# Reading an interface one mutation at a time: a nanobody against a MIP18 family-like protein

The target is a MIP18 family-like domain-containing protein from *Caldisericum exile*; the sequence used here may be one domain of it. The binder is a nanobody, a single antibody domain that reaches its target mainly through three loops, CDR1, CDR2 and CDR3. Everything below, poses and rankings alike, is computed by a structure prediction model, and no experiment has tested it.

Target sequence: MNELERKIIEALKKVKDPETGNDIISENLVYGFTPKEQYIKVFVSFEGSTPTCNFCKAISWTIIDKISSEIISALKEIGFETVEVVEELNPKLIYKAG

Starting nanobody sequence: QVQLVESGGGVVQTGDSLMLSCTVSGHTGRITVMGWFRQTPRKQREFVAAIRSSSGYAIYGNSVKGRFTVSRDNAKNMVYLRMNSLKPEDTAVYFCAVAKLFFDDLEDEDYYDYWGQGTQVTVSS

Structure prediction before any mutation:
């Protein structure tokens, strides 16, 4: 693991799941990431179960949006200019970009 | 607490095929990448193949591309390496390795968290 990858992991550990208070690395929410110069793509799995009701979907999207925003902020803090948060099983699904 | 056990090694002839298996057991947490490396006594460990466990996307080292195929069975926590058209230069100890997080450079052995003990493959000319 190189120094940049260590910095990325440390930054991601600052992002907490609001439901549990645990960081997203420790919860195995993050599957990996692919940095390229000042761009990074972060692969996450928010799919624990696909919501089947509207109320469940609304709660799920609010949490997804909060965590994704915090990922982007944390990685910009260490020097990335562009951050994408995508679904690991379907990387064409972009949860947030900034 | 995670254990990797390779099997399927042995002595074969040039041109033969062989299949290696690796069983991942213990605390099975999320494993995102499963890979194969090989080593001869005087060289650094060489990347052979890796597969992302979720998508099945595979990459191969240049020396084995077109001859070797990596696959996995997520339900059994197993990874396989089918080796076709074996050559004497494929003679090595083959190691199974897994990673909790994948990175851009899956060919770098430093990205793998757990390693098996290795299984010998010997290809006679």
């Amino acid at each position: 693991m190189n120094e940049l990858e260590r910095k990325i992991i440390e930054a991601l550990k600052k992002v907490k799941d609001p439901e549990t208070g645990n960081d997203i690395i420790s919860e195995n929410l993050v599957y990996g990431f692919t940095p390229k110069e000042q761009y990074i793509k972060v692969f996450v799995s928010f799919e624990g179960s696909t919501p089947t009701c509207n109320f469940c979907k609304a709660i799920s999207w609010t949490i997804i949006d909060k965590i994704s925003s915090e990922i982007i902020s944390a990685l910009k803090e260490i020097g990335f200019e562009t951050v994408e948060v995508v679904e690991e099983l379907n990387p064409k699904l972009i949860y947030k970009a900034g | 607490q995670v254990q990797l056990v390779e099997s399927g090694g042995g002595v074969v002839q040039t041109g033969d095929s062989l299949m290696l298996s690796c069983t991942v057991s213990g605390h099975t947490g999320r494993i995102t990448v499963m890979g194969w490396f090989r080593q001869t006594p005087r060289k650094q460990r060489e990347f052979v193949a890796a597969i992302r466990s979720s998508s099945g996307y595979a990459i191969y080292g240049n020396s084995v591309k077109g001859r070797f195929t990596v696959s996995r069975d997520n339900a059994k926590n197993m990874v396989y390496l089918r080796m076709n058209s074996l050559k004497p230069e494929d003679t090595a100890v083959y190691f199974c390795a897994v990673a909790k997080l994948f990175f851009d450079d899956l060919e770098d052995e430093d990205y793998y968290d757990y390693w098996g003990q290795g299984t010998q493959v010997t290809v006679s000319s």

Residues are numbered straight along each chain, so the nanobody's numbers do not follow an antibody numbering scheme.

The site on the target combines three kinds of surface. A helix contributes Glu5, Ile8 and Ile9. Neighbouring strands contribute Tyr31, Gly32, Phe33, Thr34, Pro35 and Phe43. Loops add Asn28, Val30, Glu88 and Leu89, among others. Much of this surface is greasy, but it carries two acidic residues, Glu5 and Glu88, and its strands and loops have backbone groups that can form hydrogen bonds.

Each variant below is compared with the working design, the best sequence so far. A mutation is carried forward only if its variant ranks better. It is worth pausing at each heading to guess the result.

## Serine in place of Thr32

This variant changes one residue in the nanobody's CDR1, and it ranks better than the starting design. The model cannot settle on a pose for the starting nanobody, so there are no reliable contacts for Thr32 to compare. With serine, a pose emerges in which the Ser32 side chain hydrogen-bonds to the backbone of the target's Tyr31. Both residues carry a hydroxyl, so the hydroxyl alone cannot explain the gain; serine's smaller size may help it fit. Ser32 joins the working design.

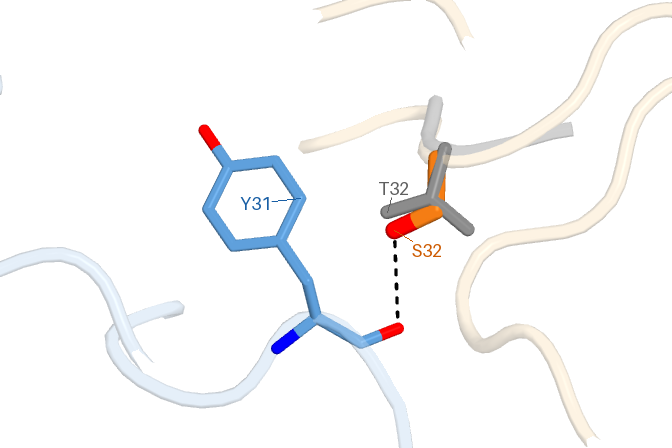
Close-up of serine in place of the nanobody's Thr32 near the target's Tyr31, with the old side chain in gray, the new one in orange and the target in blue. The close-ups each come from a single predicted structure, whose polar contacts are dashed; the text goes by what most predictions agree on, which may be fewer bonds.

## Serine in place of Asp110

This mutation removes a negative charge from CDR3, and the variant ranks about level with the working design. Asp110 sits at the edge of the interface, making only slight contact with the target's Met1, and Ser110 does the same. With so little contact on either side of the change, a neutral result is unsurprising. Asp110 stays.

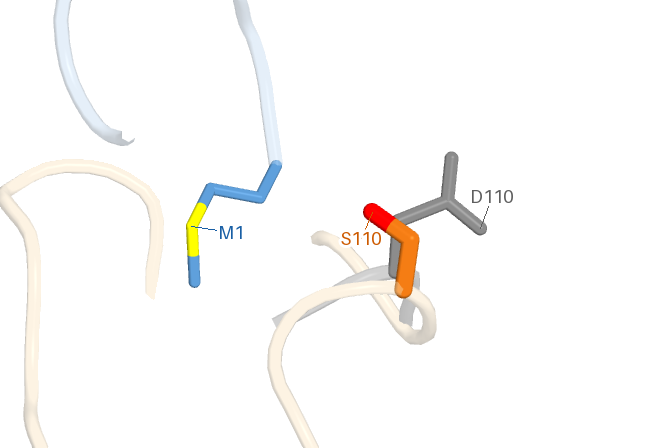
Close-up of serine in place of the nanobody's Asp110, with the target's Met1.

## Isoleucine in place of Ser54

Here a small polar residue in CDR2 becomes a greasy, branched one, and the variant is predicted to bind better. Ser54 hydrogen-bonds to the target's Glu88 and rests against it. Ile54 gives up that hydrogen bond but touches Tyr31, Glu88 and Leu89 of the target. The nanobody's Ser32 also gains side-chain contact with the target's Tyr31. The likely reason is that the larger nonpolar surface is worth more here than one polar contact. Ile54 is carried forward with Ser32.

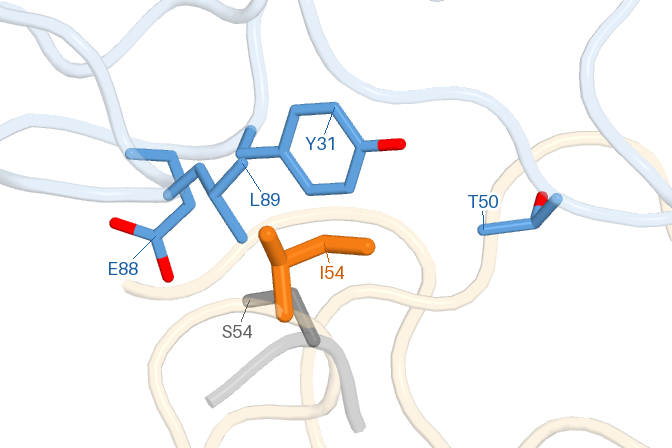
Close-up of isoleucine in place of the nanobody's Ser54, with the target's Tyr31, Thr50, Glu88 and Leu89.

## Isoleucine in place of Phe102, serine in place of Asp104, asparagine in place of Tyr111

All three mutations fall in CDR3, and together they bring a large predicted loss: the model no longer finds a dependable pose. In the working design, Phe102 touches the target's Tyr31, Gly32, Phe43 and Glu88, while its backbone pairs with the backbones of Tyr31 and Phe33. Asp104 lightly meets Phe33, Thr34 and Pro35, and Tyr111 hydrogen-bonds to Glu5. The variant removes an aromatic ring, a charge and a second ring at once, so the loss cannot be assigned to any one of them. The working design is unchanged.

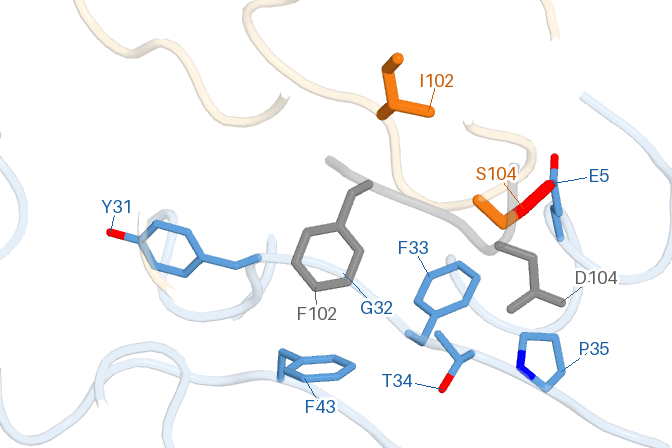
Close-up of isoleucine in place of the nanobody's Phe102 and serine in place of its Asp104, with the target's Glu5, Tyr31, Gly32, Phe33, Thr34, Pro35 and Phe43.

## Methionine in place of Leu101

One nonpolar CDR3 side chain replaces another, and the model sees little difference between the variant and the working design. Leu101 lies against the target's Val30 and Tyr31; Met101 keeps Val30 and exchanges Tyr31 for Phe33. Leucine and methionine are similar in size and greasiness, which probably explains why either serves. Leu101 remains.

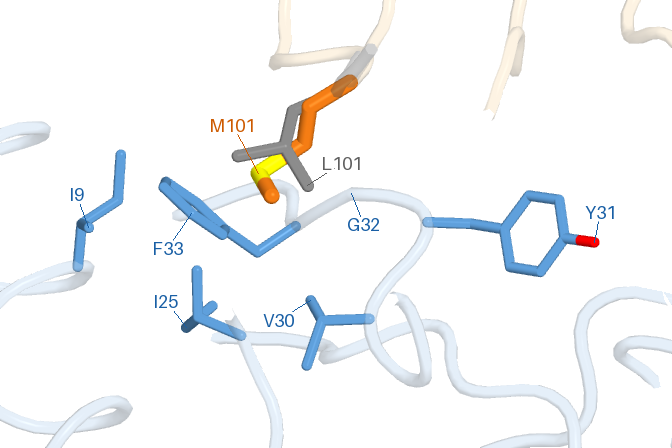
Close-up of methionine in place of the nanobody's Leu101, with the target's Ile9, Ile25, Val30, Tyr31, Gly32 and Phe33.

## Serine in place of Ile54, tyrosine in place of Phe103, asparagine in place of Tyr111

This variant returns position 54 to serine and changes two CDR3 aromatics; it ranks worse than the working design, though a pose survives. Ser54 regains its hydrogen bond to the target's Glu88 but loses Tyr31 and Leu89. Tyr103 keeps the contacts Phe103 made with Glu5, Ile9 and Phe33, and adds Met1. Asn111 has no lasting contact in place of Tyr111's hydrogen bond to Glu5, and the nanobody's Phe102 loses touch with Glu88. The earlier comparison at position 54 already favored isoleucine over serine, so that reversal plausibly contributes. The shares of the other two mutations remain unknown, and none of the three is kept.

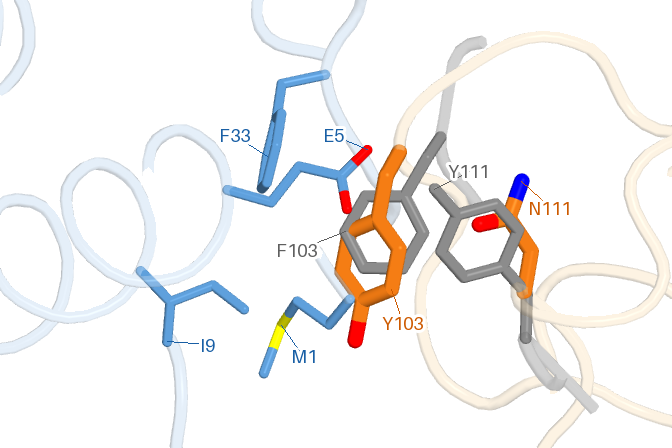
Close-up of tyrosine in place of the nanobody's Phe103 and asparagine in place of its Tyr111, with the target's Met1, Glu5, Ile9 and Phe33.

## Asparagine in place of Phe102

This single mutation tests Phe102 by itself, and the variant ranks far worse, with no pose the model trusts. Phe102 normally lies among the target's Tyr31, Gly32, Phe43 and Glu88, and its backbone hydrogen-bonds to those of Tyr31 and Phe33. Asparagine still has a backbone to offer, but its side chain is smaller and polar. The probable cause is the loss of a large aromatic surface from a mostly greasy pocket. Phe102 stays.

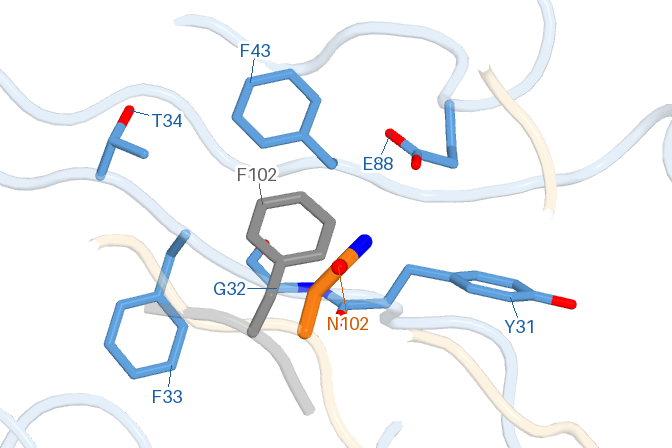
Close-up of asparagine in place of the nanobody's Phe102, laid onto the earlier design's pose, with the target's Tyr31, Gly32, Phe33, Thr34, Phe43 and Glu88.

## Leucine in place of Arg30, valine in place of Ser55, asparagine in place of Phe102

One mutation falls in each CDR, and the combination is predicted to destabilize the complex severely, again leaving no credible pose. Arg30 in CDR1 hydrogen-bonds to the target's Asn28 and to the backbones of Ile25 and Val30. Ser55 in CDR2 sits against Glu88. Phe102 makes the contacts described above, and asparagine there is enough to cause a large loss without help. This variant therefore says nothing firm about leucine at 30 or valine at 55. The working design stands.

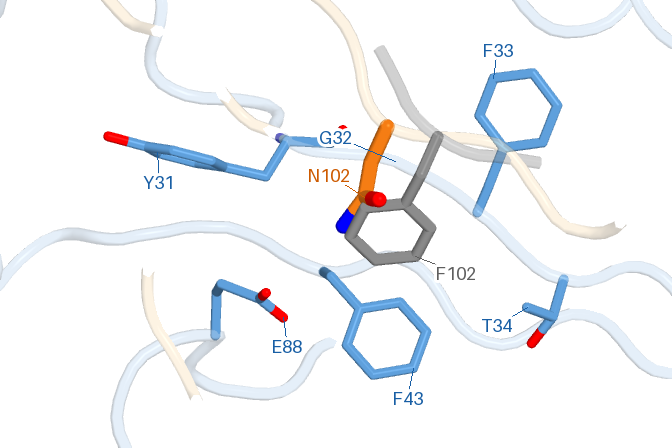
Close-up of asparagine in place of the nanobody's Phe102 in the triple variant, laid onto the earlier design's pose, with the target's Tyr31, Gly32, Phe33, Thr34, Phe43 and Glu88.

## Phenylalanine in place of Arg30

Now position 30 changes alone, from a charged residue to an aromatic one, and the variant is much less likely to bind, by the model. Arg30 makes several hydrogen bonds to the target, to Asn28 and to the backbones of Ile25 and Val30, and also lies along Asn28, Val30 and Tyr31. Phenylalanine could supply bulk, but its side chain cannot make hydrogen bonds of that kind. Their loss is the likeliest reason the pose falls apart. Arg30 is retained.

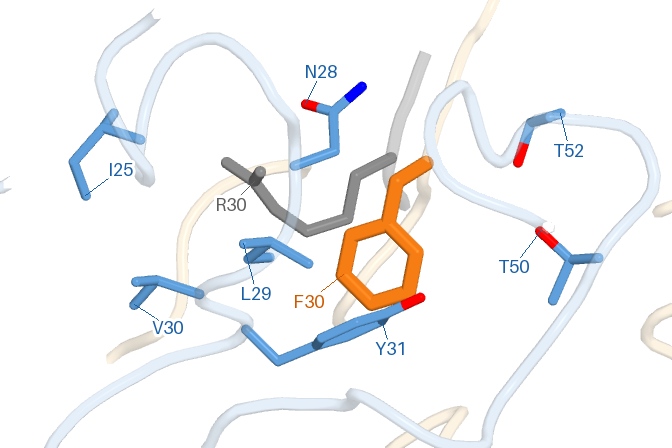
Close-up of phenylalanine in place of the nanobody's Arg30, laid onto the earlier design's pose, with the target's Ile25, Asn28, Leu29, Val30, Tyr31, Thr50 and Thr52.

## Methionine in place of Ser32

This variant puts a long, nonpolar side chain at the CDR1 position that opened the series, and it ranks far below the working design. Ser32 touches the target's Tyr31 and hydrogen-bonds to its backbone. Methionine lacks the hydroxyl and is much bulkier, and the model finds no reliable pose for it. Either difference could be responsible, and this variant cannot separate them. Ser32 stays.

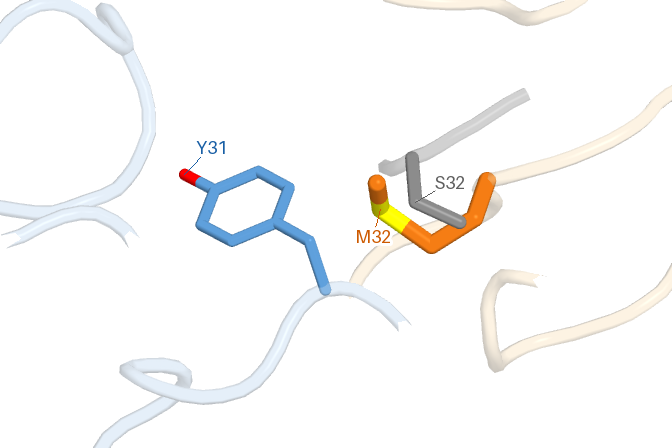
Close-up of methionine in place of the nanobody's Ser32, with the target's Tyr31.

## Arginine in place of Ser55

A small CDR2 residue that rests against the target's Glu88 becomes a long, positively charged one, and the predicted loss is large. On charge alone, arginine beside a glutamate might look attractive, yet the pose is lost. Size is the more likely problem, since arginine needs far more room than serine. With no trustworthy pose to inspect, that remains a guess. Ser55 is kept.

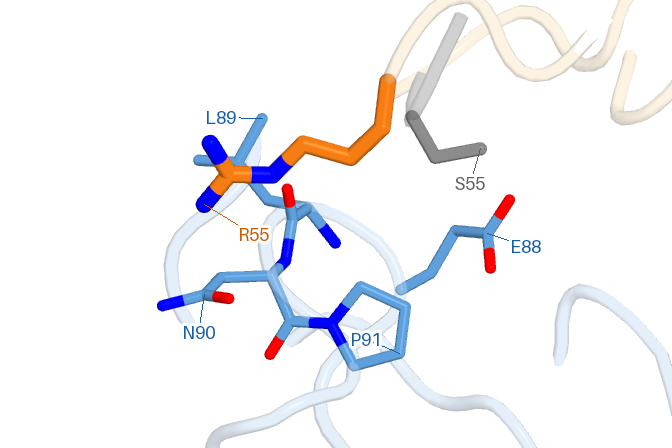
Close-up of arginine in place of the nanobody's Ser55, laid onto the earlier design's pose, with the target's Glu88, Leu89, Asn90 and Pro91.

## Glycine in place of Ser32

Here position 32 loses its side chain altogether, and the variant ranks worse, though not as badly as the one with methionine. The pose holds, but Gly32 only grazes the target's Tyr31 and the hydrogen bond to that residue's backbone is gone. Elsewhere, the nanobody's Ser55 gains a hydrogen bond to Glu88, while its Phe103 loses contact with Ile9. The missing hydroxyl is a reasonable explanation for the net loss. Serine remains at 32.

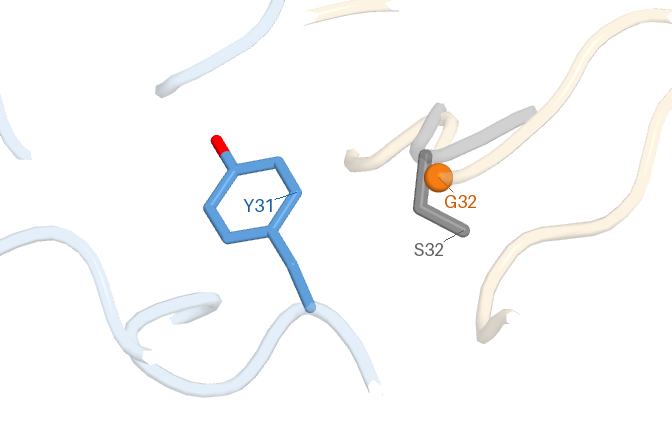
Close-up of glycine in place of the nanobody's Ser32, with the target's Tyr31.

## Glutamine in place of Thr28, threonine in place of Ser55, threonine in place of Tyr111

These mutations touch all three CDRs, and the model predicts a heavy loss, with no firm pose. Thr28 has no lasting contact with the target beforehand. Ser55 lies against Glu88, and Tyr111 both touches and hydrogen-bonds to Glu5. Threonine at 111 is much smaller than tyrosine, and threonine at 55 slightly larger than serine, but the contacts cannot show which change matters. All three original residues stay.

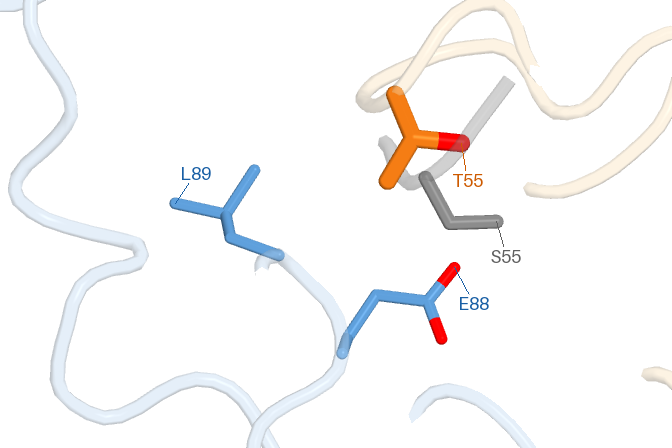
Close-up of threonine in place of the nanobody's Ser55, with the target's Glu88 and Leu89.

## Leucine in place of Ile31, leucine in place of Arg52, tryptophan in place of Tyr111

This is another variant spread over the three CDRs, and it too ranks far worse, its pose lost. Ile31 only brushes the target's Tyr31. Arg52 forms a salt bridge with Glu88, which uncharged leucine cannot replace. Tyr111 hydrogen-bonds to Glu5, and tryptophan puts a larger ring there. Losing the salt bridge is a plausible contributor, but no variant tests it separately. The working design does not change.

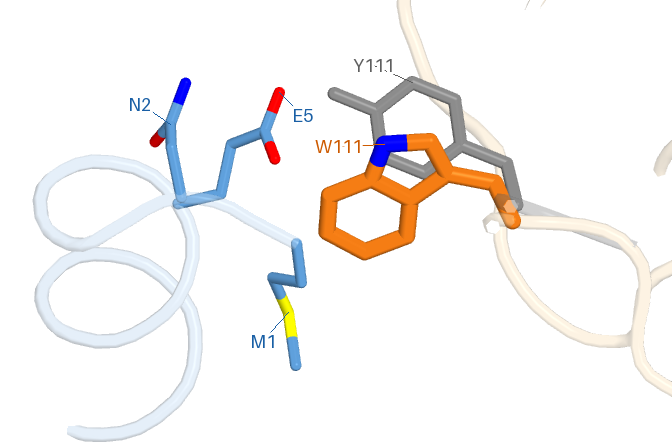
Close-up of tryptophan in place of the nanobody's Tyr111, laid onto the earlier design's pose, with the target's Met1, Asn2 and Glu5.

## Tryptophan in place of Phe103

This mutation enlarges an aromatic side chain in CDR3, and it is predicted to stabilize the complex. Phe103 touches the target's Glu5, Ile9 and Phe33. Trp103 keeps all three and reaches Ile8 and Pro35 as well. Nearby, the nanobody's Leu101 now meets Phe33, and the backbone of its Asp104 hydrogen-bonds to the backbone of Phe33. A wider aromatic surface against a largely nonpolar patch probably accounts for the gain. Trp103 joins Ser32 and Ile54 in the working design.

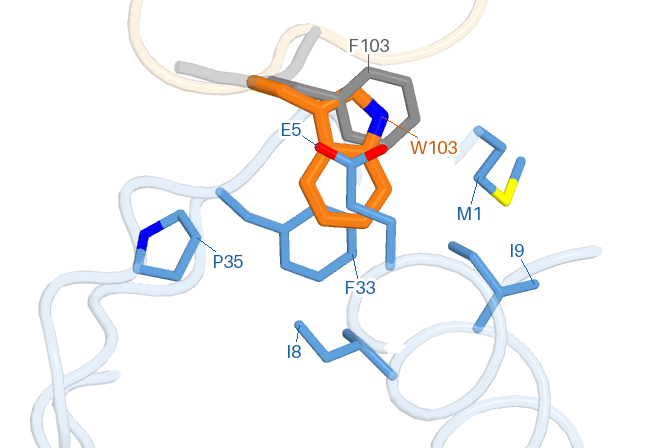
Close-up of tryptophan in place of the nanobody's Phe103, with the target's Met1, Glu5, Ile8, Ile9, Phe33 and Pro35.

## Serine in place of Ile54, arginine in place of Phe102, serine in place of Asp104

One CDR2 mutation is combined with two in CDR3, and the variant falls far behind the working design, without a usable pose. Ile54 touches the target's Tyr31, Glu88 and Leu89. Phe102 fills its place among Tyr31, Gly32, Phe43 and Glu88, and Asp104 touches Thr34 while pairing through its backbone with Phe33. Arginine at 102 swaps an aromatic ring for a charged chain in greasy surroundings, which may well hurt, but the three effects cannot be separated. None is adopted.

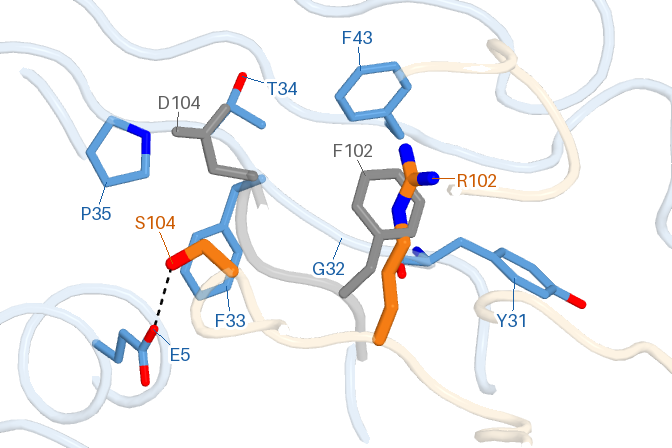
Close-up of arginine in place of the nanobody's Phe102 and serine in place of its Asp104, with the target's Glu5, Tyr31, Gly32, Phe33, Thr34, Pro35 and Phe43.

## Leucine in place of Gly29, asparagine in place of Lys100, aspartate in place of Glu107

This variant alters one CDR1 residue and two in CDR3, and it ranks better. Neither position 29 nor position 107 has lasting contact with the target, before or after. Lys100 barely meets the target's Tyr31, whereas Asn100 hydrogen-bonds to Asn28. The nanobody's Ser55 also gains a hydrogen bond to Glu88. The new polar contact at 100 is the most visible local change, but the mutations arrive together, so the credit stays undivided. All three are carried forward.

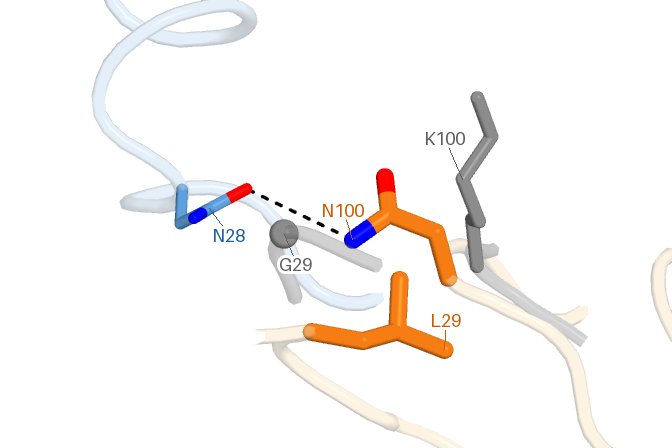
Close-up of asparagine in place of the nanobody's Lys100 and leucine in place of its Gly29, with the target's Asn28.

## Alanine in place of Ser32

Alanine is close to serine without its hydroxyl, and the variant ranks worse than the working design. Ala32 still touches the target's Tyr31, but the hydrogen bond to that residue's backbone disappears. Because so little else changes at this position, the result points to the hydroxyl as useful. Ser32 holds its place.

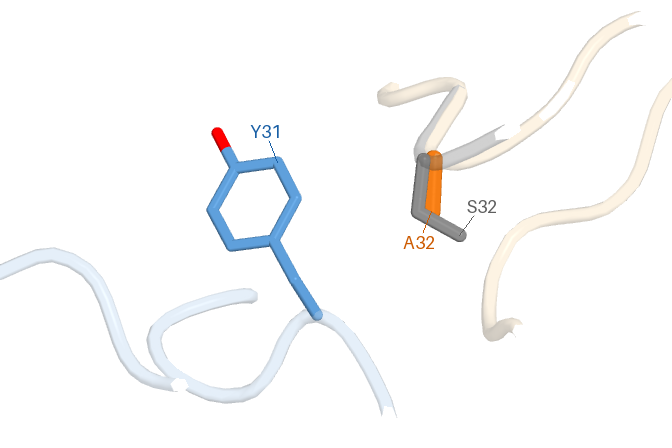
Close-up of alanine in place of the nanobody's Ser32, with the target's Tyr31.

## Asparagine in place of Ser53

This last CDR2 mutation makes a small polar residue somewhat larger, and the predicted loss is large. Neither Ser53 nor Asn53 has lasting contact with the target, so the effect must be indirect. Around it, the nanobody's Arg30 loses its hydrogen bond to the backbone of Val30, Ser55 loses the one to Glu88, and Leu101 loses contact with Phe33. Asparagine's extra size may disturb the neighbouring loops, but the contacts do not show how. Ser53 stays.

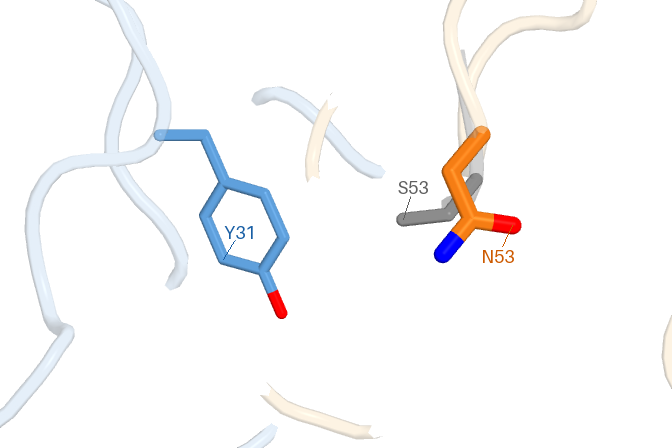
Close-up of asparagine in place of the nanobody's Ser53, with the target's Tyr31.

## The best design

The best design is the one carrying Leu29, Ser32, Ile54, Asn100, Trp103 and Asp107. It ranks far better than the starting nanobody, and the model now settles on a clear pose.

Final nanobody sequence: QVQLVESGGGVVQTGDSLMLSCTVSGHTLRISVMGWFRQTPRKQREFVAAIRSISGYAIYGNSVKGRFTVSRDNAKNMVYLRMNSLKPEDTAVYFCAVANLFWDDLDDEDYYDYWGQGTQVTVSS

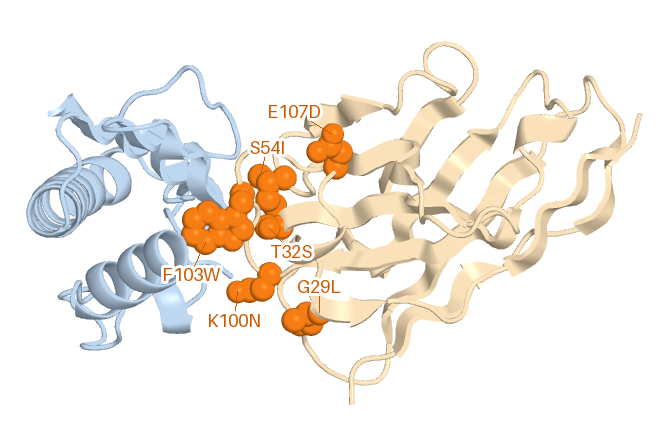
The whole final complex, with the target in pale blue, the nanobody in pale orange and the side chains that differ from the start shown as orange spheres.

## What this target wants from a binder

The predictions favor a nanobody that puts aromatic side chains on the greasy strand and helix surface and surrounds them with well-placed polar contacts.

CDR3 supplies the center. Position 102 calls for phenylalanine: asparagine alone costs a great deal, and the variants with isoleucine or arginine also fail, though in company. Position 103 favors a broad aromatic, with tryptophan ahead of phenylalanine against the target's Glu5, Ile8, Ile9, Phe33 and Pro35. Position 101 needs a nonpolar side chain, and leucine and methionine serve about equally.

CDR1 supplies precise polar contacts. Arg30 hydrogen-bonds to the target's 28–30 loop, and phenylalanine does not replace it. Position 32 wants serine: alanine and glycine lose the hydrogen bond to Tyr31's backbone, and bulky methionine does worse still.

In CDR2, position 54 favors isoleucine, which covers Tyr31, Glu88 and Leu89. Small serines suit positions 53 and 55; asparagine at 53 and arginine at 55 are each predicted to be very costly.

Other lessons are less certain. Arg52, with its salt bridge to Glu88, and Tyr111, with its hydrogen bond to Glu5, look worth keeping, as does Asp104, but each was changed only alongside other residues. Asn100 looks helpful for the same contact-based reasons, with the same doubt. Position 110, at the edge, matters little.

What to avoid, then, is polar or charged replacement of the central aromatic at 102, bulk at the small serine positions, and giving up Arg30's hydrogen bonds for greasy surface. These remain a model's preferences, and only experiments can show whether the nanobody binds.